Nanobody variants against an Actinomycetes phosphopantetheine attachment site

The target was the phosphopantetheine attachment site from Actinomycetes, possibly one domain of a larger protein.

Target sequence: MTEQAWTAPFEETLRRYLTLLPPGTPISEDLSLATYGVDSLATVSLLLDLEEAFDVTFPDHLLTESTFATPAGLWAVIDSLLVHDSAR

Starting nanobody, numbered sequentially along the chain: EVQLVESGGGLVKPGGSLRLSCAASGFTFSNYVMAWFRQAPGKEREFVSAITTDGRALYADSVKGRFTISRDNAKNSLYLQMNSLRAEDTAVYYCAAFLYEPGYYLEEDGGVWGQGTLVTVSS

This is the structural model for those sequences.
Amino acid sequence: MTEQAWTAPFEETLRRYLTLLPPGTPISEDLSLATYGVDSLATVSLLLDLEEAFDVTFPDHLLTESTFATPAGLWAVIDSLLVHDSAR
Amino acid sequence: EVQLVESGGGLVKPGGSLRLSCAASGFTFSNYVMAWFRQAPGKEREFVSAITTDGRALYADSVKGRFTISRDNAKNSLYLQMNSLRAEDTAVYYCAAFLYEPGYYLEEDGGVWGQGTLVTVSS
Repeated sequence: MTEQAWTAPFEETLRRYLTLLPPGTPISEDLSLATYGVDSLATVSLLLDLEEAFDVTFPDHLLTESTFATPAGLWAVIDSLLVHDSAR
Repeated sequence: EVQLVESGGGLVKPGGSLRLSCAASGFTFSNYVMAWFRQAPGKEREFVSAITTDGRALYADSVKGRFTISRDNAKNSLYLQMNSLRAEDTAVYYCAAFLYEPGYYLEEDGGVWGQGTLVTVSS
């Protein structure tokens, strides 16, 4: 049984932006976000939605093309920020 | 009518500077995330910079440290100060705006776009 890589709120937010992914299709960890609908403008909107959904702020050095390439990469950043946010 | 009008483009030598402006009308400017995109000949449009409703600036890696985005909500205006320009910065620069509401995204009508202003960096 494969461990779920991210939380349901993350997946729900991401699916709103994956407009080219057929409904009901599982989101793989290495799925190309750009291929399935997350263009440049969508990336800015997705970033802001994720920050709001998880009450986190992406540091500047993580605002890179590679951060937004795949779901796993993006979740890894959010998960890391959630650990730091709990220390506040 | 919703409108974004860019200005300030032109021809500049490498290492030079330009300041782009974007005048907005027809919407509540302070409720919109504002952004700059660019498109070089034969390439897809790419993200340059964005500024949130509360003033947080975001930059593409390729321009960070050289470009500065700002907004003036009282004047309904967006700016991009471009320093240390390089030949690869040559492009048509577009002003864009989208209404940001948490948990809401409408891809089909997601944004307002300007007509673009040409920046040419050439020796």

All structures and binding changes described here were predicted by a computational model, and none was measured.

In round 1, given p.Tyr100Asn, the model expected weaker binding than for the starting design, which served as the first reference. In the binder's CDR3, Tyr100 had rested against target Leu48 and Asp49 and hydrogen bonded to their backbone. The variant could not be placed reliably on the target. Asparagine can form hydrogen bonds, but it probably lacked the reach and broad face of the ring.

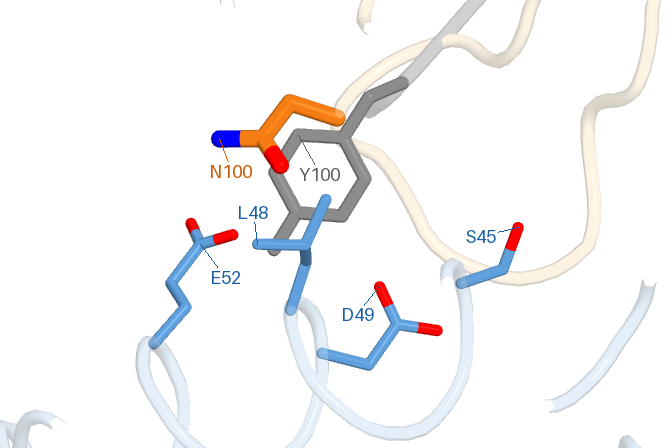
The p.Tyr100Asn site, with the old side chain in gray, the new one in orange, and target Ser45, Leu48, Asp49 and Glu52 in blue. In every panel, a dashed line is a polar contact in that particular model; the text counts only contacts that most of the models share.

In round 2, the prediction was that, should p.Tyr105Trp be made, recognition of the target would continue about unaltered. Binder Tyr105 had lain against target Tyr17, Ala42 and Ser45. Tryptophan kept these neighbors and also reached target Leu41, but the larger ring brought no clear benefit, and the reference stayed.

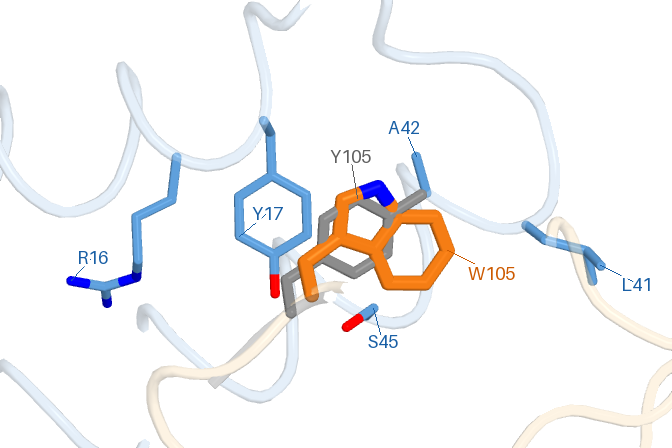
The p.Tyr105Trp site with target Tyr17, Leu41, Ala42 and Ser45.

When p.Val33Ile and p.Tyr104Arg were introduced in round 3, the complex was predicted to be tighter. In CDR1, Val33 had touched target Leu48, whereas the larger isoleucine met target Val44. Binder Arg104, like the tyrosine before it, only grazed the target, near Tyr17, Ser45 and Asp49. The nanobody also shifted: its Phe47 moved from target Val44 to Ser40, its Leu58 gained target Val44, and its Phe37 and Lys64 stopped packing against target Ser40 and Asp60, respectively. A better hydrophobic fit or added positive charge near an acidic target could have helped, but the mutations were not separated. The pair became the reference.

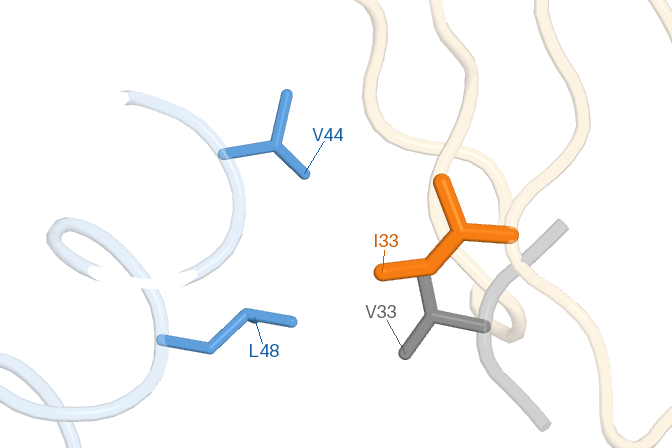
The p.Val33Ile site with target Val44 and Leu48.

In round 4, the modeled complex suggested that p.Arg56Thr with p.Arg104Tyr left binding much as in the reference. In CDR2, Arg56 had formed a salt bridge with target Glu51 and leaned on Leu63, while the short threonine only brushed target Leu47 and Leu63. Binder position 104 stayed peripheral. Elsewhere, binder Leu106 gained a backbone hydrogen bond to target Ser45, and binder Tyr105 lost its hold on target Gly37 and Ala42. The salt bridge seemed dispensable in this combination, but neither mutation was kept.

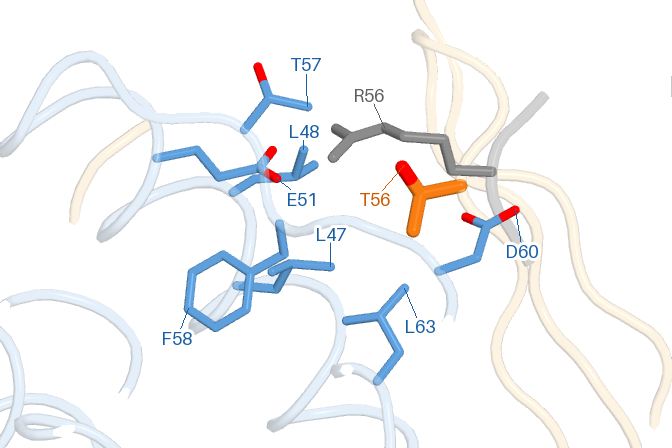
The p.Arg56Thr site with target Leu47, Glu51, Phe58 and Leu63.

Carrying p.Gly103Asn, p.Arg104His and p.Leu106Trp, the round 5 nanobody was predicted to be a weaker binder than the reference. Its Asn103 kept the backbone hydrogen bond to target Asp49 and also bonded to target Arg16, while its His104 made little contact. Binder Leu106 had covered target Leu41 and Ser45, but tryptophan retained only Leu41, and binder Tyr105 lost its bond to target Gly37. The bulkier residues may have fitted the loop poorly, and the variant was dropped.

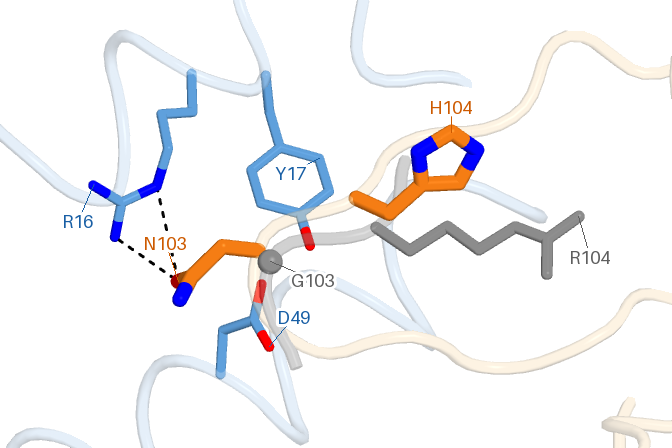
The p.Gly103Asn and p.Arg104His sites with target Arg16, Tyr17 and Asp49.

Given p.Leu58Lys and p.Pro102Leu in round 6, the model expected greatly diminished binding. Binder Leu58 had sat against target Val44, and binder Pro102 had skimmed target Asp49 and Glu52. No dependable arrangement emerged for the variant, so any explanation is tentative. Lysine would bring a charge to a hydrophobic patch, and removing proline could loosen CDR3. The reference was retained.

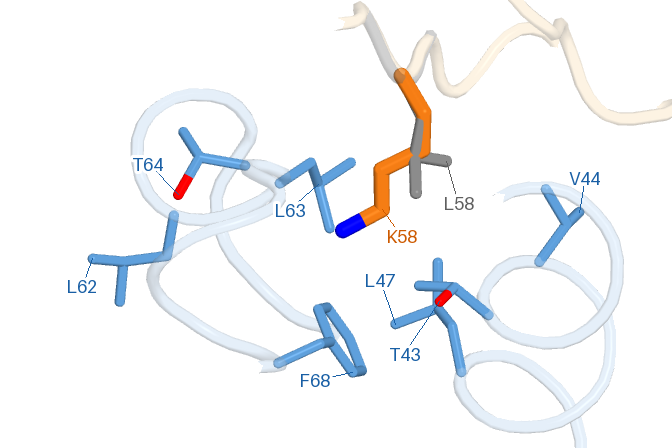
The p.Leu58Lys site, with the variant laid onto the reference pose, near target Thr43, Val44, Leu47 and Leu63.

For round 7, the model indicated that, should p.Arg104Ile be made, recognition would stay about the same. Arginine had only grazed target Tyr17, Ser45 and Asp49. With isoleucine, the binder's backbone at this position hydrogen bonded to target Ser45, and binder Pro102 settled against target Glu52. That a hydrophobic residue could replace a charged one suggested that this side chain mattered little. The reference kept Arg104.

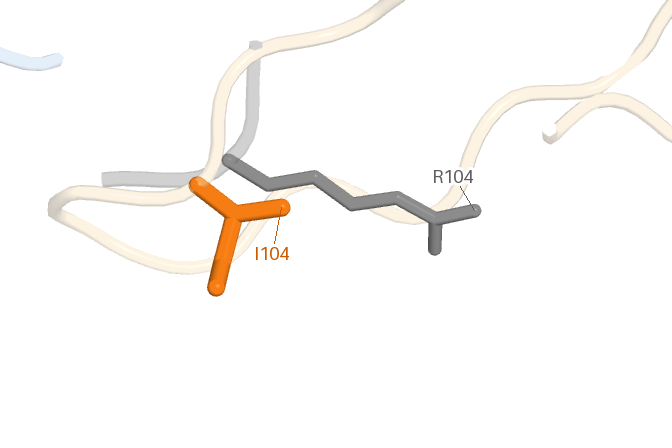
The p.Arg104Ile site, with no target residue close enough to be drawn.

When p.Thr52Asp and p.Arg104Tyr were introduced in round 8, the computed complex was weaker. Binder Thr52 had lightly touched target Val44 and Leu48, and aspartate pressed against Leu48, while binder position 104 remained marginal. Binder Glu108 also came near the like-charged target Asp39. A carboxylate beside leucine gives up water without gaining a polar partner, which was a plausible cost, although the aspartate was not tested alone. Both mutations were set aside.

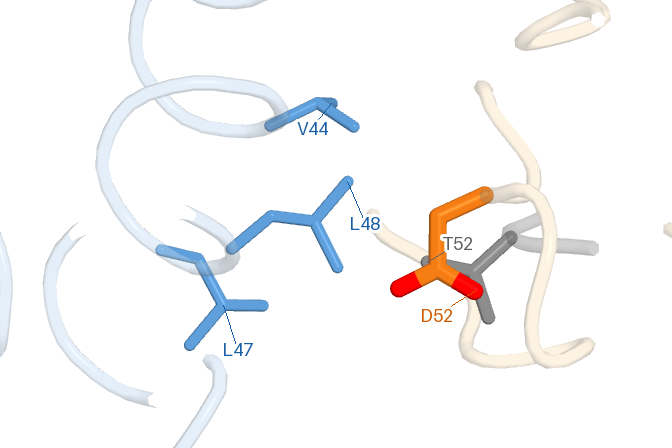
The p.Thr52Asp site with target Val44, Leu47 and Leu48.

In round 9, modeling suggested that p.Leu58Asn, p.Pro102Trp and p.Gly103Lys greatly loosened binding versus the reference. Binder Leu58 had supplied hydrophobic contact with target Val44, and the backbone of binder Gly103 had bonded to target Asp49. The variant had no trustworthy placement and was discarded. A polar residue at position 58 may have forfeited packing, while large side chains in place of proline and glycine may have distorted CDR3.

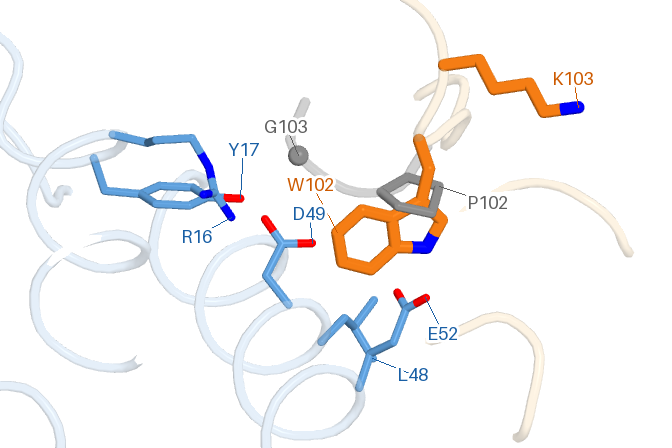
The p.Pro102Trp and p.Gly103Lys sites, with the variant laid onto the reference pose, near target Arg16, Tyr17, Asp49 and Glu52.

Carrying p.Phe98Gly, p.Tyr100Lys and p.Gly103Thr, the round 10 nanobody was expected to bind far more weakly than the reference. Its Phe98 had contacted target Leu41, its Tyr100 had lain along target Ser45 and Leu48, and both Tyr100 and the Gly103 backbone had bonded to target Asp49. The model could not settle on a binding position. Stripping the aromatic rings from this stretch probably removed much of its grip on the target helix, and the reference stood.

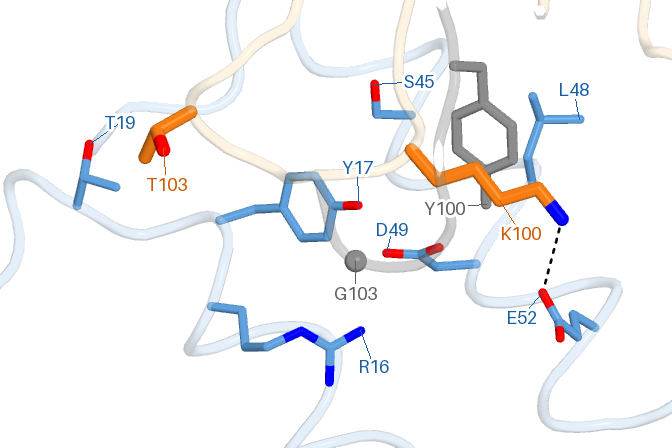
The p.Tyr100Lys and p.Gly103Thr sites with target Tyr17, Ser45, Leu48 and Asp49.

Given p.Leu106Asp and p.Glu107Trp in round 11, the model expected diminished binding. Binder Leu106 had rested on target Leu41 and Ser45, whereas aspartate found no lasting partner. Binder Trp107 spread over target Leu41, Ala42 and Ser45, where glutamate had hardly reached Leu41, but binder Tyr105 lost target Gly37 and Ala42. The new ring apparently did not make up for the losses beside it, and the pair was not kept.

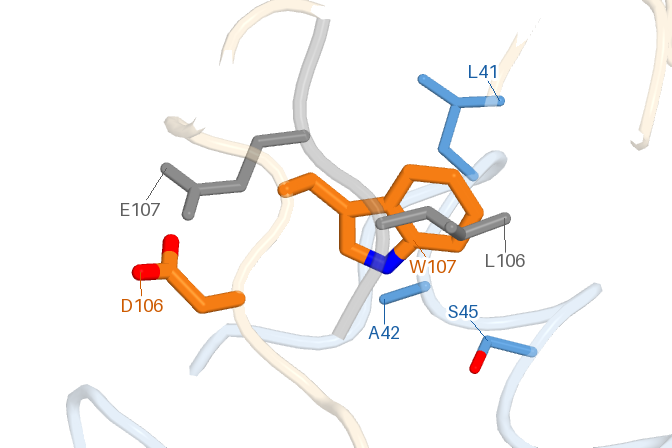
The p.Leu106Asp and p.Glu107Trp sites with target Leu41, Ala42 and Ser45.

In round 12, the prediction was that, should p.Leu106Gly be made, recognition would deteriorate. Glycine kept none of the leucine's packing against target Leu41 and Ser45. Binder Tyr105 picked up target Ser45 but lost its bond to the Gly37 backbone. This single mutation showed that the model favored the leucine, probably for its hydrophobic surface and perhaps because glycine made the loop more flexible. The reference kept Leu106.

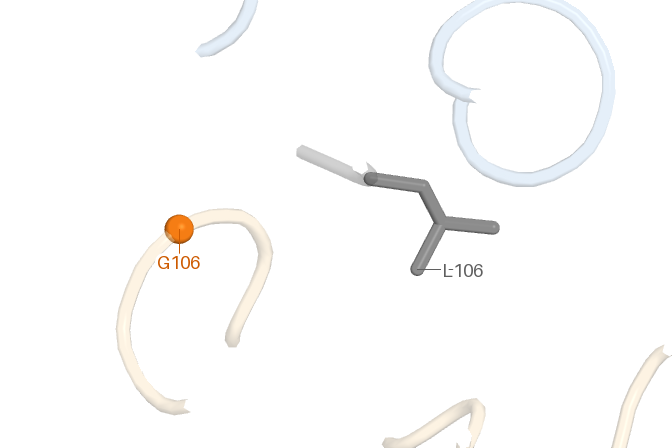
The p.Leu106Gly site, with the reference laid onto the new pose and no target residue close enough to be drawn.

When p.Leu58Phe, p.Tyr105Pro and p.Glu107Thr were introduced in round 13, the predicted complex was much tighter. Binder Leu58 had reached only target Val44, but phenylalanine spanned target Thr43, Val44, Leu47 and Leu63, a largely hydrophobic patch suited to a broad ring. Binder Pro105 kept target Tyr17 while giving up the tyrosine's contacts with Thr19, Gly37 and Ala42. Binder Thr107 stayed at the edge of target Leu41, and the backbone of binder Leu106 gained a hydrogen bond to target Ser45. Wider packing, a stiffer loop and less negative charge may each have contributed. All three mutations entered the reference.

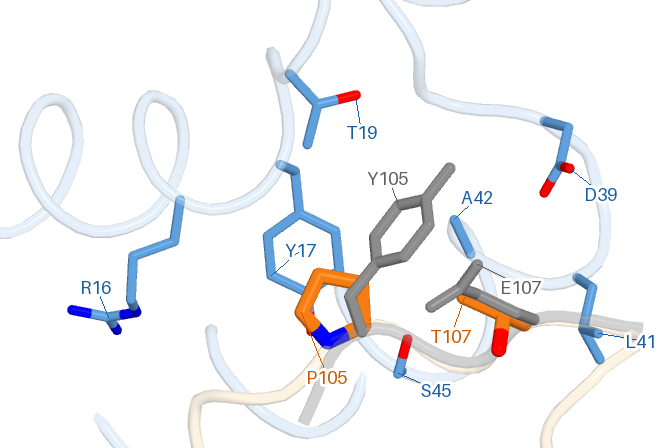
The p.Tyr105Pro and p.Glu107Thr sites with target Tyr17, Thr19, Leu41, Ala42 and Ser45.

In round 14, the modeled complex suggested that p.Phe98Tyr with p.Leu106Gly greatly loosened binding versus the new reference. Binder Tyr98 still met target Leu41, but binder Gly106 lost the packing against target Leu41 and Ser45 and the backbone bond to Ser45. Binder Tyr100 also lost part of its hold on target Asp49. Gains elsewhere, including binder Phe58 against target Phe68, apparently did not compensate. The effect of the added hydroxyl could not be separated from that of the missing leucine, and neither mutation was kept.

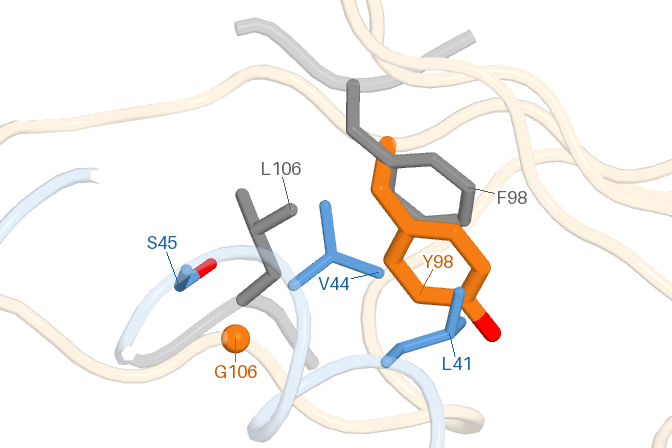
The p.Phe98Tyr and p.Leu106Gly sites with target Leu41, Val44 and Ser45.

Carrying p.Pro105Ser and p.Leu106Gly, the round 15 nanobody was predicted to be a far weaker binder than the reference. Serine preserved the proline's contact with target Tyr17, but glycine only skimmed the surface around target Leu41 and Ser45, without the backbone bond. Replacing proline and leucine with small, flexible residues probably cost both loop shape and packing. The reference was unchanged.

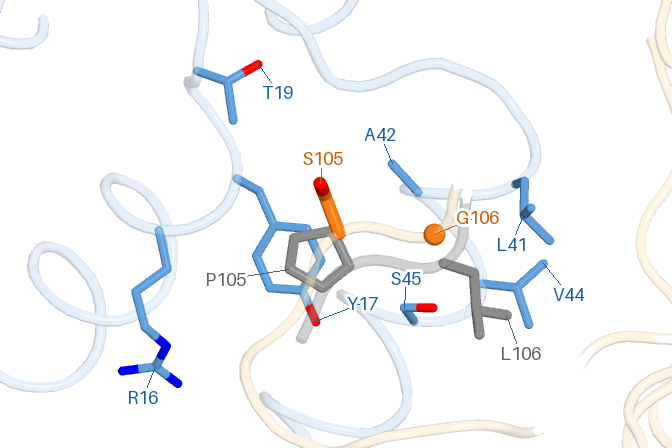
The p.Pro105Ser and p.Leu106Gly sites with target Tyr17, Leu41, Val44 and Ser45.

Given p.Thr52Asn, p.Tyr100Pro and p.Pro102Met in round 16, the model expected sharply diminished binding. Binder Tyr100 had covered target Ser45, Leu48 and Asp49, bonding to both the side chain and backbone of Asp49, and proline replaced none of this. Binder Met102 reached target Leu48 and Asp49, binder Asn52 stayed as loosely engaged as threonine, and binder Leu106 lost its bond to target Ser45. The result was consistent with the need for tyrosine suggested by round 1, and the variant was dropped.

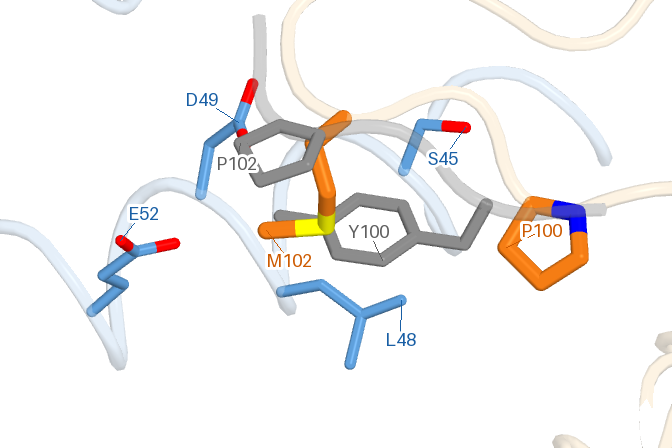
The p.Tyr100Pro and p.Pro102Met sites with target Ser45, Leu48, Asp49 and Glu52.

For round 17, the model indicated that, should p.Thr52Leu be made, recognition would improve. Threonine had lightly touched target Val44 and Leu48, and leucine added only a glancing contact with Leu47. Nearby, binder Arg56 gained a hydrogen bond to the backbone of target Phe58, and the binder's own Phe58 reached target Phe68. Leucine may have suited these nonpolar surroundings and helped seat CDR2, a reading compatible with the poorer variants that carried aspartate or asparagine here. This variant became the reference.

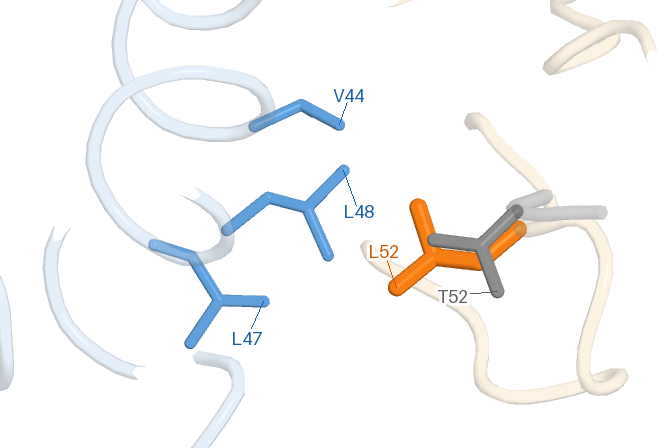
The p.Thr52Leu site with target Val44, Leu47 and Leu48.

When p.Ala50Glu, p.Tyr100Phe and p.Glu101Asp were introduced in round 18, the computed complex was much weaker. The nanobody shifted, and its Glu50 met target Pro59, whereas alanine had been near Val44. Binder Phe100 lay on target Leu47 and Leu63, away from the tyrosine's site at Asp49, and binder Asp101 lost even the glutamate's faint contact with that residue. Binder Phe58 and Leu106 stopped packing against target Phe68 and Ser45, respectively. Either the missing hydroxyl or a new charge facing the hydrophobic patch could have displaced the binder. The reference was retained.

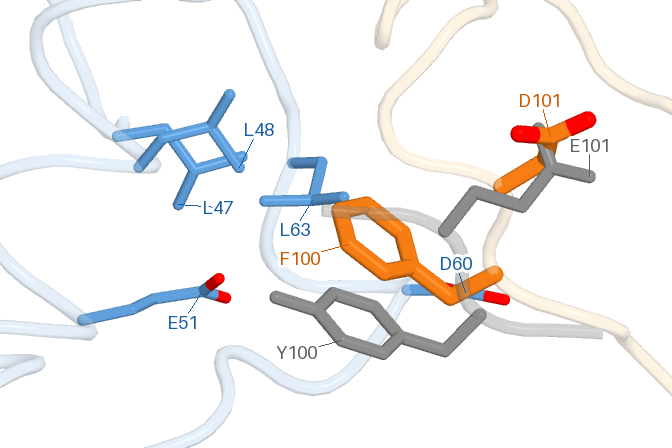
The p.Tyr100Phe and p.Glu101Asp sites, with the reference laid onto the new pose, near target Leu47, Leu48, Glu51 and Leu63.

The best design overall was that of round 17, which was predicted to bind far better than the start and had a confidently modeled interface. It carried p.Val33Ile, p.Thr52Leu, p.Leu58Phe, p.Tyr104Arg, p.Tyr105Pro and p.Glu107Thr.

Final sequence: EVQLVESGGGLVKPGGSLRLSCAASGFTFSNYIMAWFRQAPGKEREFVSAILTDGRAFYADSVKGRFTISRDNAKNSLYLQMNSLRAEDTAVYYCAAFLYEPGRPLTEDGGVWGQGTLVTVSS

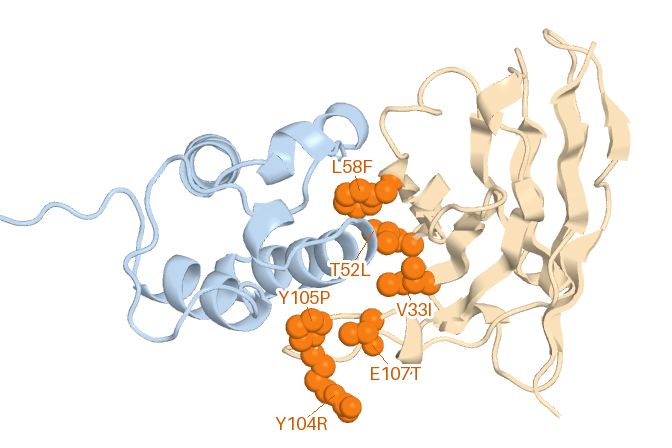
The whole final complex, with the target in pale blue, the binder in pale orange and the side chains that differ from the start as orange spheres.

The predictions favored a binder that covered the target's helical face from Ser40 to Asp49 with hydrophobic side chains and secured it with hydrogen bonds. In CDR3, this meant tyrosine at position 100 to pack against and bond to target Asp49, and leucine at 106 to cover target Leu41, Val44 and Ser45. The best design also kept Phe98 against target Leu41 and Gly103 with its backbone bonded to target Asp49, although these were changed only in combinations. In CDR2, the predictions favored leucine at 52 and, as part of a combination, phenylalanine at 58 over target Val44, Leu47, Leu63 and Phe68. Binder Ile33 against target Val44 and binder Pro105 against target Tyr17 likewise arrived in favorable combinations, while binder position 104 tolerated quite different side chains.

The predictions disfavored replacing binder Tyr100 or Leu106. They also went against combinations that enlarged binder Gly103, or that put a charged residue or asparagine at binder positions 50, 52 or 58, facing the target's hydrophobic patch.